Q: The target is a DNA-binding protein from Gammaproteobacteria.

Target sequence: MIKERVITIIKHSGMKNPELEAQTGIGRYTWQNIRNKPERELKTEEIEAVVKLYPHYALWIASGEIAPEIGQTSPEYDEVNSKLDSRAEG

Starting antibody Fv: VH: QVQLQQSGPRLVRPSQTLSLTCAISGDSVSSRFVVWSWIRQSPSRGLEWLGRTFYFLVWIDDYAVSVKSRITVNPDTSRNQFTLQLNSVTPEDTALYYCARGTLIKSRFSGILDYWGQGTLVTVSS VL: QSALTQPASVSGSPGQSITISCTGTSSDIGRHNFVSWYQQHPDKAPKVLLYEVSKRPSGVSSRFSGSKSGNTASLTISGLQAEDQADYHCSSINSNYQPVFGGGTKLTVL

Backbone model:
């Protein structure tokens, strides 16, 4: 579901709600409700705000799919590939 | 049948902005699972991918590091086209410029460029 | 300075097989299976021949085949024909998942 993937991105980023407000223009208490209220549906503008912050995750947010060949990934994919890049340090 | 028709000036002065247009027929610039790219070609550097734009929930742009500070690729849904703007050009930007479409394979992106415009030779000179 | 290294030229006679190499690094060809090959005749745009190392789009002759080992991809053209005389470009993705190209190889059919 889109909300679960958005929540995953927010958690993975480590941003607290005040920083999310600064980065998106969407209020910190809105982010608190999104994180903490399971029945709170996302608004289109909230989904778009996360996609604008992480354009590399747009396909994954929308569909759960990735396409690395065009730069569309997921947080898990990037975490695995970051470890490979660190090992390969050239 | 998908066709990409390029237009724009052939001569641009140094420090000015290079602007090219790619008009699309047989497809939509906002089509799901397609990616619209600009590529250039010169004798000294061969083919060089410059950037792309595509629509997944919002318009997504992705630009080559070498031009990232100077490039904008803009979709225009009303005219069914996308444009290249490259600021602050130098003679090193002299090249044959192509627009291209990234094709779909079984409703997934393949990363290949299956339809290309006819090419526009742009000279950057005083 | 192309990101991927190809020979500047190769030649062969009609009926022969030729191979064009494309060498990258462990960050592109060595890491990903997103290698593509494009054929370009004079004054024409490139046309895709192969993608994902060895896959052929519809309409591309089975005389074109591809492989990869380590950091080097290869395009093989069997049963060489006059119309195969063209420039050949390899492509992969870099560590930023952006397309990178080889410098191109001019094939001459003798």
């Amino acid at each position: 579901m889109i909300k679960e993937r958005v929540i995953t991105i927010i958690k993975h980023s480590g941003m607290k709600n005040p920083e999310l407000e600064a980065q998106t223009g969407i209020g910190r208490y809105t982010w608190q409700n999104i994180r903490n209220k399971p029945e709170r549906e996302l608004k289109t503008e909230e989904i778009e705000a996360v996609v604008k912050l992480y354009p590399h995750y747009a396909l994954w947010i929308a569909s759960g799919e990735i396409a690395p060949e065009i730069g569309q990934t997921s947080p898990e994919y990037d975490e695995v590939n970051s470890k490979l890049d660190s090992r390969a340090e050239g | 049948q998908v066709q990409l028709q390029q237009s724009g000036p052939r001569l641009v002065r140094p420090s000015q902005t290079l602007s090219l247009t790619c008009a699309i027929s047989g497809d939509s610039v906002s089509s799901r699972f397609v990616v619209w790219s600009w590529i250039r070609q010169s004798p000294s550097r061969g083919l060089e991918w410059l950037g792309r734009t595509f629509y997944f929930l919002v318009w997504i742009d992705d630009y080559a590091v070498s031009v990232k500070s100077r490039i904008t690729v803009n979709p225009d849904t009303s005219r069914n086209q996308f444009t290249l703007q490259l600021n602050s050009v130098t003679p090193e930007d002299t090249a044959l410029y192509y627009c291209a479409r990234g094709t779909l394979i079984k409703s997934r992106f393949s990363g290949i460029l299956d339809y290309w415009g006819q090419g526009t030779l742009v000279t950057v000179s005083s | 300075q192309s990101a991927l290294t190809q020979p500047a030229s190769v030649s062969g006679s009609p009926g022969q097989s030729i191979t064009i190499s494309c060498t990258g690094t462990s960050s592109d060809i060595g890491r990903h299976n997103f290698v593509s090959w494009y054929q370009q005749h004079p004054d024409k745009a490139p046309k895709v021949l192969l993608y994902e190392v060895s896959k052929r789009p519809s309409g591309v002759s089975s005389r074109f085949s591809g492989s990869k080992s380590g950091n080097t991809a290869s395009l093989t053209i069997s049963g060489l024909q006059a119309e195969d005389q063209a420039d050949y470009h390899c492509s992969s993705i870099n560590s930023n998942y952006q397309p990178v190209f080889g410098g191109g190889t001019k094939l001459t059919v003798l």

All structures and outcomes here are computed predictions, untested by experiment.

With each chain numbered sequentially, round one puts histidine in place of light-chain Arg31, which hydrogen-bonds to the backbone of target Asn81, and arginine in place of light-chain Tyr97, which touches target Pro68, Gly71, Thr73 and Tyr77. Is binding impaired?

A: Yes, predicted binding is severely impaired, and no reliable pose emerges. Either lost interaction could be responsible. The starting design remains the reference, meaning the best so far, on which each round builds.

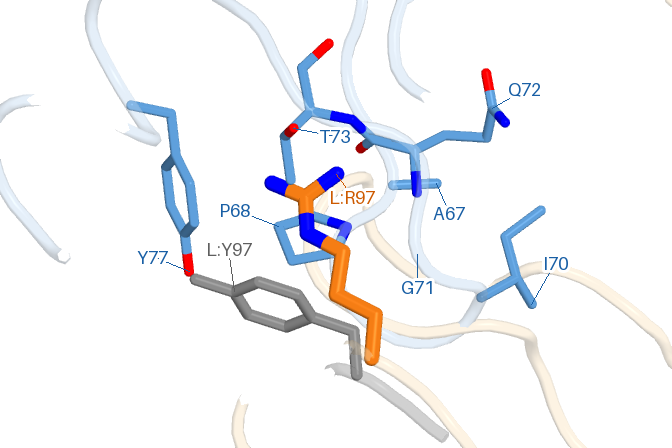
Arginine in place of light-chain Tyr97, overlaid on the earlier pose near target Pro68, Gly71 and Tyr77, with the old side chain gray, the new orange and target residues blue. Here and below, any dashes link polar atoms that lie close in one sampled model; the description keeps to bonds found in a majority of the models.

Q: Round two puts valine in place of heavy-chain Phe56, which rests against target Ala58, Leu59 and Gln72. Is that an improvement or a regression?

A: An improvement in predicted binding, and it becomes the reference. Valine touches only target Ala58, so a compact side chain may fit more easily against this helix.

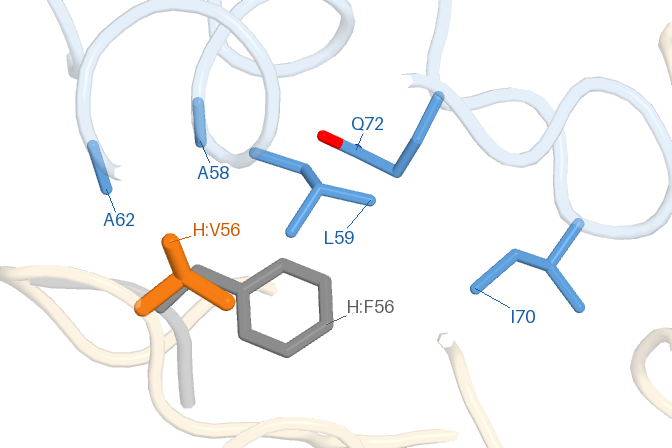
Valine in place of heavy-chain Phe56, near target Ala58, Leu59 and Gln72.

Q: Light-chain Tyr97 now contacts target Pro68, Gly71 and Tyr77. Would isoleucine in its place compromise the antibody's hold?

A: Yes, the modelled hold is far weaker. Isoleucine meets target Ile70 and Gly71, probably lacking the ring's reach toward Pro68 and Tyr77.

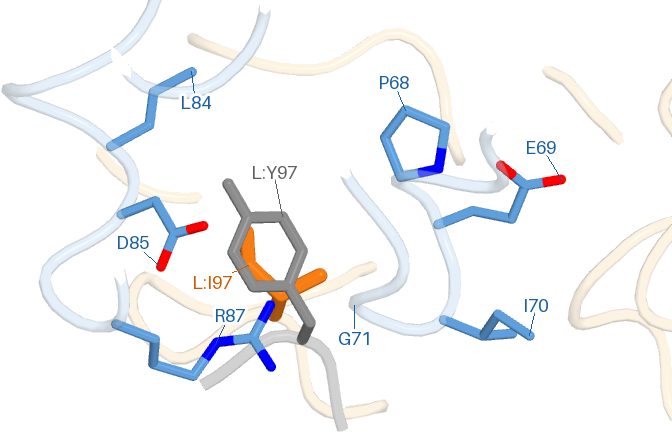
Isoleucine in place of light-chain Tyr97, near target Pro68, Ile70 and Gly71.

Q: Round four puts lysine in place of heavy-chain Ser110, which grazes target Glu69, and histidine in place of heavy-chain Gly111, whose backbone hydrogen-bonds to that glutamate. Tell me whether this affects binding.

A: It seems to: predicted binding weakens. Neither new residue keeps a lasting target contact. The added bulk may disturb the loop's fit around the glutamate.

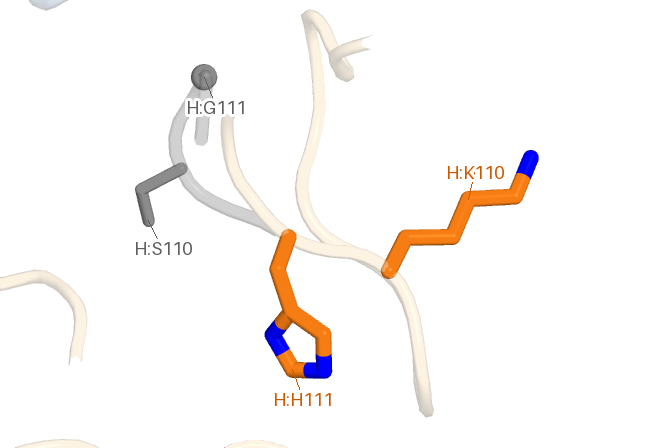
Lysine and histidine in place of heavy-chain Ser110 and Gly111, with the old binder overlaid on the new pose.

Q: Next come tyrosine in place of heavy-chain Phe54, which touches target Gln72, and isoleucine in place of heavy-chain Val58, which touches target Glu48 and Val51. Do they weaken binding?

A: No, they are predicted to strengthen it, and both join the reference. Tyrosine contacts target Ile70 and Gln72, hydrogen-bonding to the latter, while isoleucine reaches target Glu48, Val51 and Lys52. Heavy-chain Val56 gains target Leu59, though heavy-chain Ile60 eases off target Pro55 and Ala58. The added hydroxyl, the larger hydrophobic group or both could be helping.

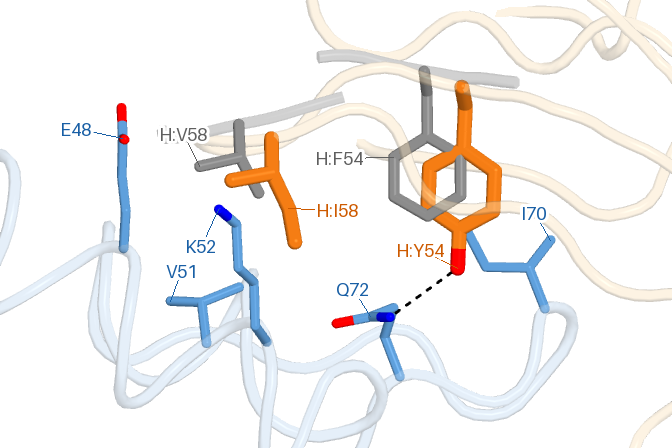
Tyrosine and isoleucine in place of heavy-chain Phe54 and Val58, near target Val51, Lys52, Ile70 and Gln72.

Q: Does arginine in place of heavy-chain Ile58, which lies against target Glu48, Val51 and Lys52, give the target a stronger partner?

A: No, a much weaker one in the prediction, with no dependable pose. Despite the nearby glutamate, a long, positive side chain probably suits neither target Val51 nor Lys52.

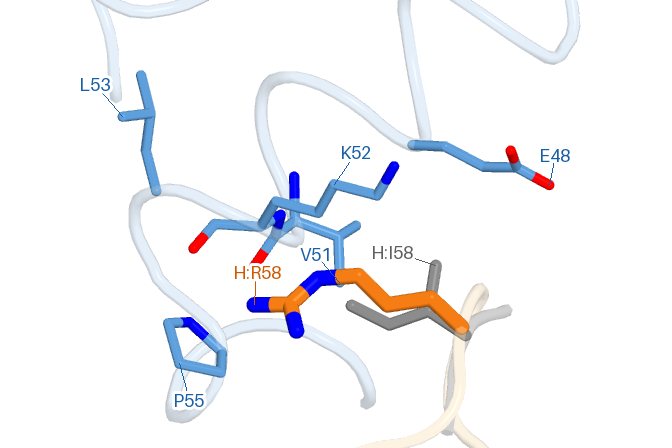
Arginine in place of heavy-chain Ile58, overlaid on the earlier pose near target Glu48, Val51 and Lys52.

Q: Is binding impaired by tyrosine in place of light-chain His32, which has no consistent target contact?

A: Yes, computed binding is greatly impaired. Tyrosine only brushes target Tyr77 and Asn81, yet the pose shifts. Heavy-chain Val56 and Phe109 lose target Leu59, and that phenylalanine also loses target Ile70. The larger ring may nudge the antibody out of position.

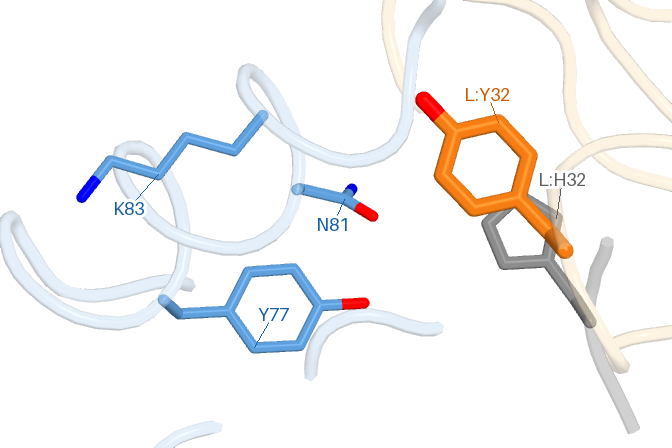
Tyrosine in place of light-chain His32, near target Tyr77, Asn81 and Lys83.

Q: Round eight puts lysine in place of heavy-chain Leu57, which sits against target Ala62. Improvement or regression?

A: A large predicted regression, with no convincing placement of the antibody. A charge is probably costly on this nonpolar patch of helix.

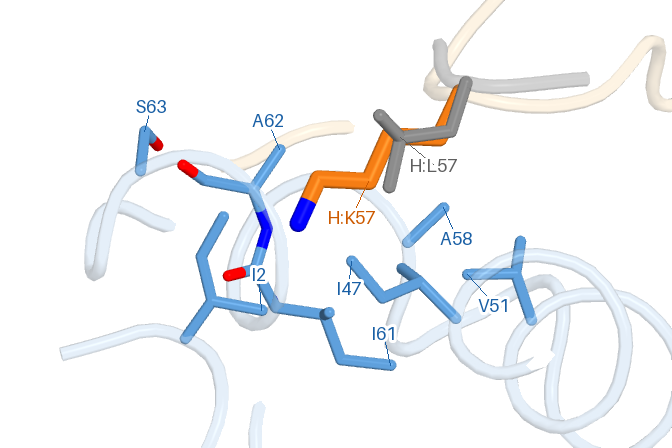
Lysine in place of heavy-chain Leu57, overlaid on the earlier pose near target Val51, Ile61 and Ala62.

Q: Round nine puts isoleucine in place of heavy-chain Val56, which touches target Ala58 and Leu59, and glycine in place of light-chain Tyr97, which touches target Pro68, Gly71 and Arg87. Would that compromise the hold?

A: Yes, the expected hold is far weaker, and the pose is uncertain. Losing the ring is a plausible cause, given round three, but the isoleucine may contribute.

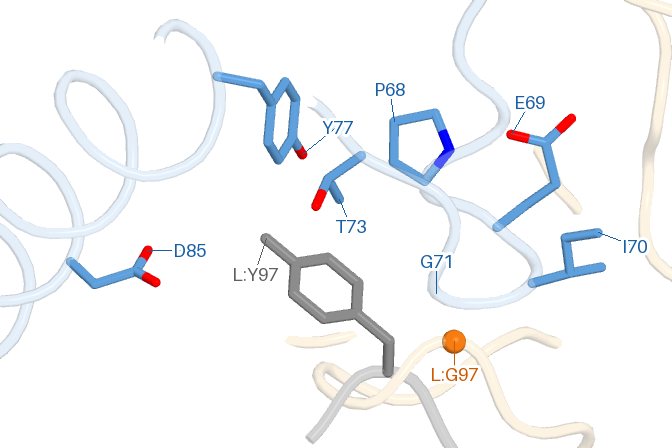
Glycine in place of light-chain Tyr97, near target Pro68, Gly71 and Tyr77.

Q: Heavy-chain Gly102 makes no stable target contact. Tell me whether leucine in its place affects binding.

A: It seems to: predicted binding improves, making this the reference. Leucine settles against target Ile70. Heavy-chain Leu104 gains target Ala67 and Ile70, heavy-chain Arg108 forms a salt bridge with target Glu65, and heavy-chain Phe109 leaves target Leu59 and Ile70. The leucine probably fills a hydrophobic gap and helps rearrange its loop, CDR-H3.

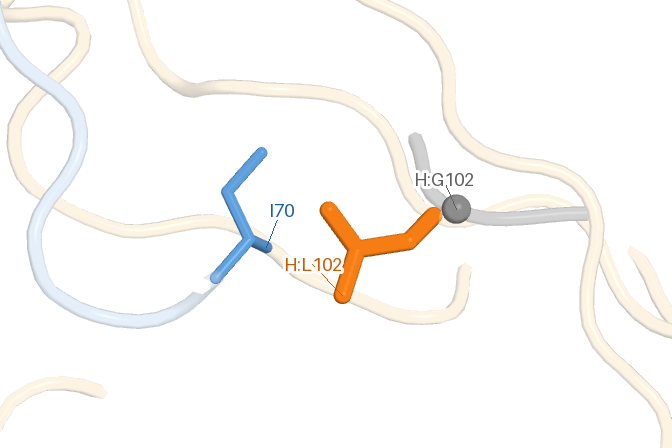
Leucine in place of heavy-chain Gly102, beside target Ile70.

Q: Does tyrosine in place of light-chain Ser36, which skims target Glu69, weaken binding?

A: No, predicted binding looks about the same, so the reference keeps serine. Tyrosine also just skims that glutamate. Heavy-chain Arg108 loses its salt bridge, while heavy-chain Phe109 gains target Glu65 but loses target Pro68 and a backbone hydrogen bond with Glu69. These changes may roughly balance.

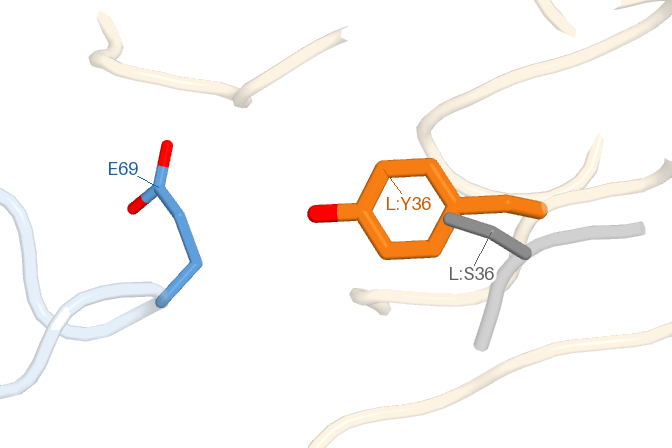
Tyrosine in place of light-chain Ser36, beside target Glu69.

Q: Heavy-chain Arg52 lies against target Ile70 and hydrogen-bonds to its backbone, while heavy-chain Ile60 lightly contacts target Pro55, Ala58 and Gln72. Do phenylalanine in place of that arginine and lysine in place of heavy-chain Ile60 make a stronger partner?

A: No, a far weaker one as modelled, without a trustworthy pose. Phenylalanine cannot supply arginine's hydrogen bond, which may matter, but the substitutions' effects cannot be separated.

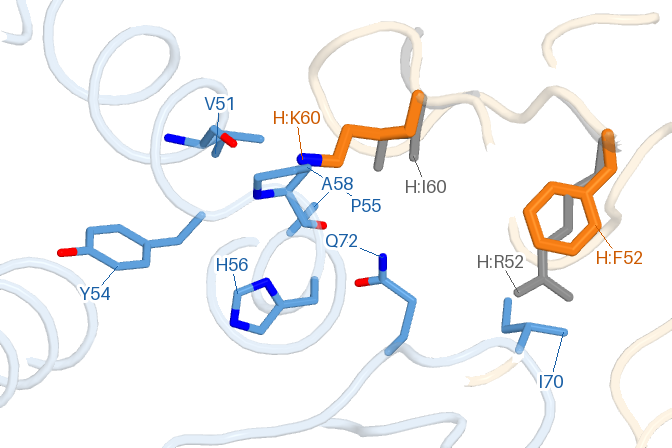
Phenylalanine and lysine in place of heavy-chain Arg52 and Ile60, overlaid on the earlier pose near target Pro55, Ile70 and Gln72.

Q: Round thirteen puts leucine in place of heavy-chain Arg108, the salt-bridge partner of target Glu65, and glycine in place of light-chain Ser36, which grazes target Glu69. Is binding impaired?

A: Yes, predicted binding falls sharply, and no clear pose results. Leucine cannot pair with a charge, and glycine might loosen the light chain locally, so either could contribute.

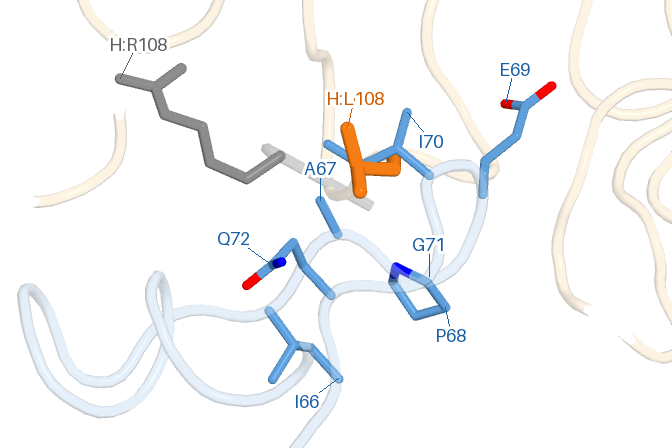
Leucine in place of heavy-chain Arg108, overlaid on the earlier pose near target Ile66 through Gln72.

Q: Is phenylalanine in place of heavy-chain Arg108, which pairs with target Glu65, an improvement or a regression?

A: A large regression in modelled binding. The ring finds no lasting contact, and the pose moves. Arginine may help orient the loop, but its salt bridge alone is an incomplete explanation, since round eleven loses it at no apparent cost.

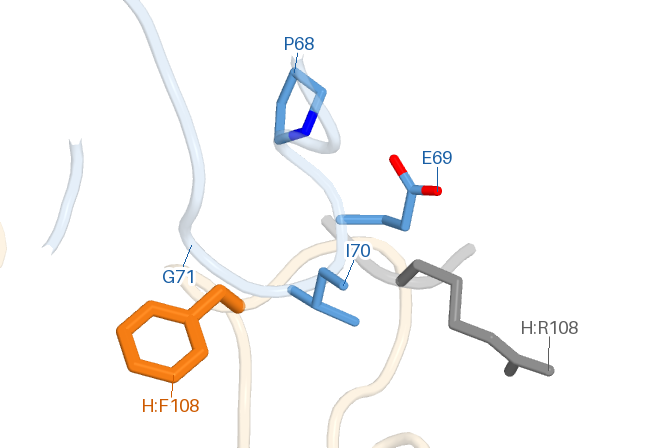
Phenylalanine in place of heavy-chain Arg108 near target Pro68 through Gly71, with the old binder overlaid on the new pose.

Q: Would alanine in place of heavy-chain Val35, which rests on target Ile70, compromise the hold?

A: Yes, the predicted hold loosens greatly. Alanine keeps no consistent contact, and heavy-chain Arg108 loses its salt bridge. Heavy-chain Phe109 trades target Pro68 and its backbone bond with Glu69 for Glu65 and Ala67. Alanine is probably too short to help enclose target Ile70.

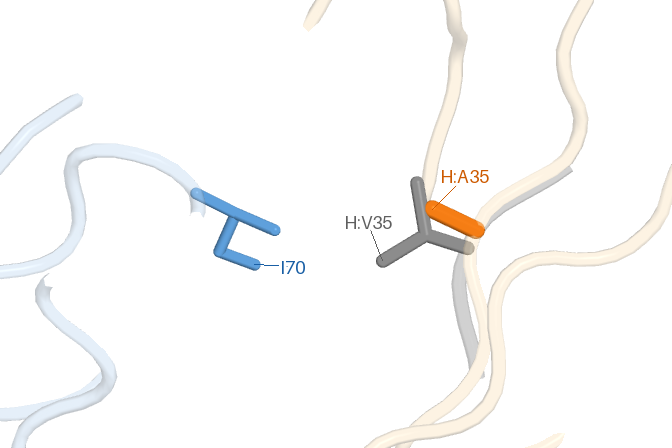
Alanine in place of heavy-chain Val35, beside target Ile70.

Q: Next are leucine in place of heavy-chain Val56, which contacts target Ala58 and Leu59, and tyrosine in place of light-chain Gln98, which has no regular target contact. Tell me whether binding changes.

A: It seems to: computed binding weakens. Leucine touches target Leu59 and Gln72, while tyrosine stays unengaged. Heavy-chain Ile60 gains target Pro55, but heavy-chain Phe109 loses its backbone bond with target Glu69, and light-chain Tyr97 loses target Arg87. Leucine may fit the helix less well than valine, though the tyrosine could act indirectly.

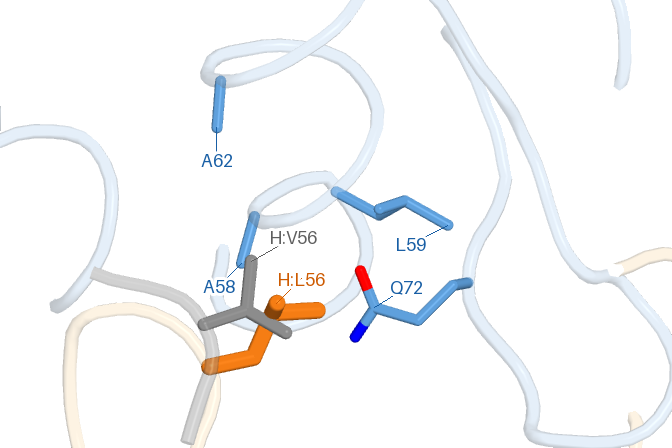
Leucine in place of heavy-chain Val56, near target Ala58, Leu59 and Gln72.

Q: Round seventeen puts lysine in place of heavy-chain Phe33, which brushes target Leu59 and Glu65, and serine in place of heavy-chain Ile60, which brushes target Pro55, Ala58 and Gln72. Does this weaken binding?

A: Yes, by a wide margin in the prediction. Lysine forms a salt bridge with target Glu65 while heavy-chain Arg108 loses its own, and serine holds no contact. Heavy-chain Leu102 loses target Ile70, and light-chain Tyr97 loses target Arg87. The pair seems to exchange one salt bridge for another while sacrificing packing.

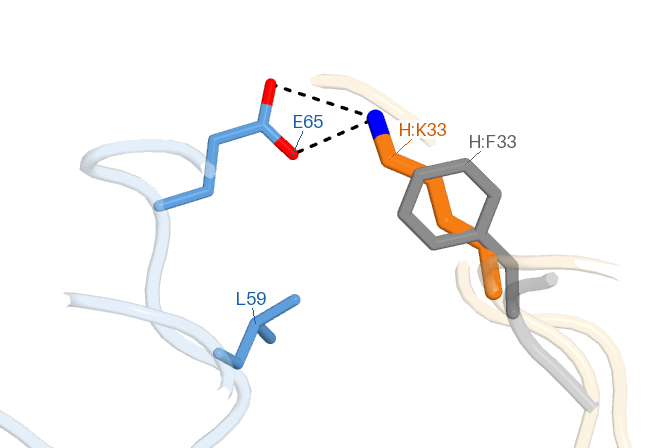
Lysine in place of heavy-chain Phe33, near target Leu59 and Glu65.

Q: Heavy-chain Gly111 hydrogen-bonds through its backbone to target Glu69. Does histidine in its place, alone, give the target a stronger partner?

A: No, a weaker one is predicted. Histidine leans on the glutamate without that bond. Heavy-chain Arg108 loses its salt bridge, and heavy-chain Phe109 loses target Ile66 and Pro68. Glycine probably lets the backbone approach closely, which also fits round four.

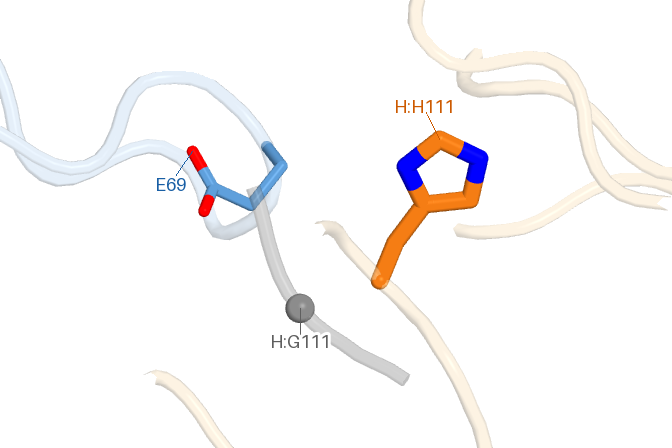
Histidine in place of heavy-chain Gly111, beside target Glu69.

Q: Which design is best overall?

A: The one from round ten, carrying heavy-chain Tyr54, Val56, Ile58 and Leu102 with the light chain unchanged. Its predicted binding is far better than the starting design's, and its interface is modelled with confidence.

Final sequence: VH: QVQLQQSGPRLVRPSQTLSLTCAISGDSVSSRFVVWSWIRQSPSRGLEWLGRTYYVLIWIDDYAVSVKSRITVNPDTSRNQFTLQLNSVTPEDTALYYCARLTLIKSRFSGILDYWGQGTLVTVSS VL: QSALTQPASVSGSPGQSITISCTGTSSDIGRHNFVSWYQQHPDKAPKVLLYEVSKRPSGVSSRFSGSKSGNTASLTISGLQAEDQADYHCSSINSNYQPVFGGGTKLTVL

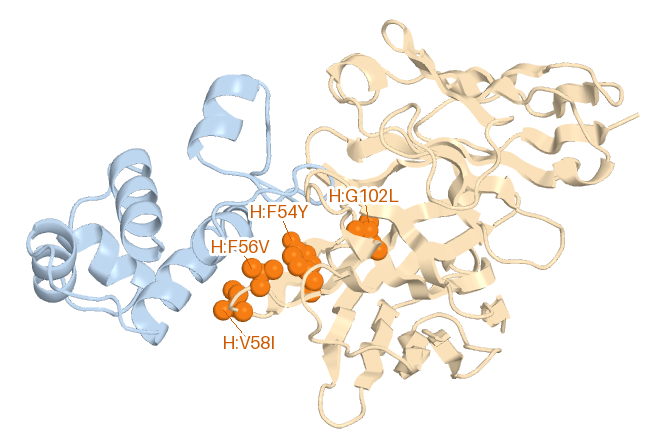
The final complex, with the target pale blue, the binder pale orange and side chains that differ from the start as orange spheres.

Q: What does this target want from a binder?

A: The predictions favor enclosing target Ile70 with hydrophobic heavy-chain Val35, Leu102 and Leu104. Hydrogen bonds secure the surrounding loop: heavy-chain Arg52 to the backbone of target Ile70, heavy-chain Tyr54 to target Gln72, and the backbones of heavy-chain Phe109 and Gly111 to target Glu69.

On the helical face formed by target Val51, Lys52, Ala58, Leu59 and Ala62, they favor nonpolar side chains of fitting size: heavy-chain Val56, Leu57 and Ile58. They also favor keeping heavy-chain Arg108 near target Glu65, and aromatic light-chain Tyr97 across target Pro68, Gly71 and Tyr77, with a hydrogen bond to target Asp85.

They disfavor positive charges at heavy-chain positions 57 and 58, shrinking heavy-chain Val35, adding bulk at heavy-chain Gly111, making heavy-chain Arg108 hydrophobic and removing the ring of light-chain Tyr97. Even enlarging a peripheral residue such as light-chain His32 can shift the pose and sharply weaken predicted binding.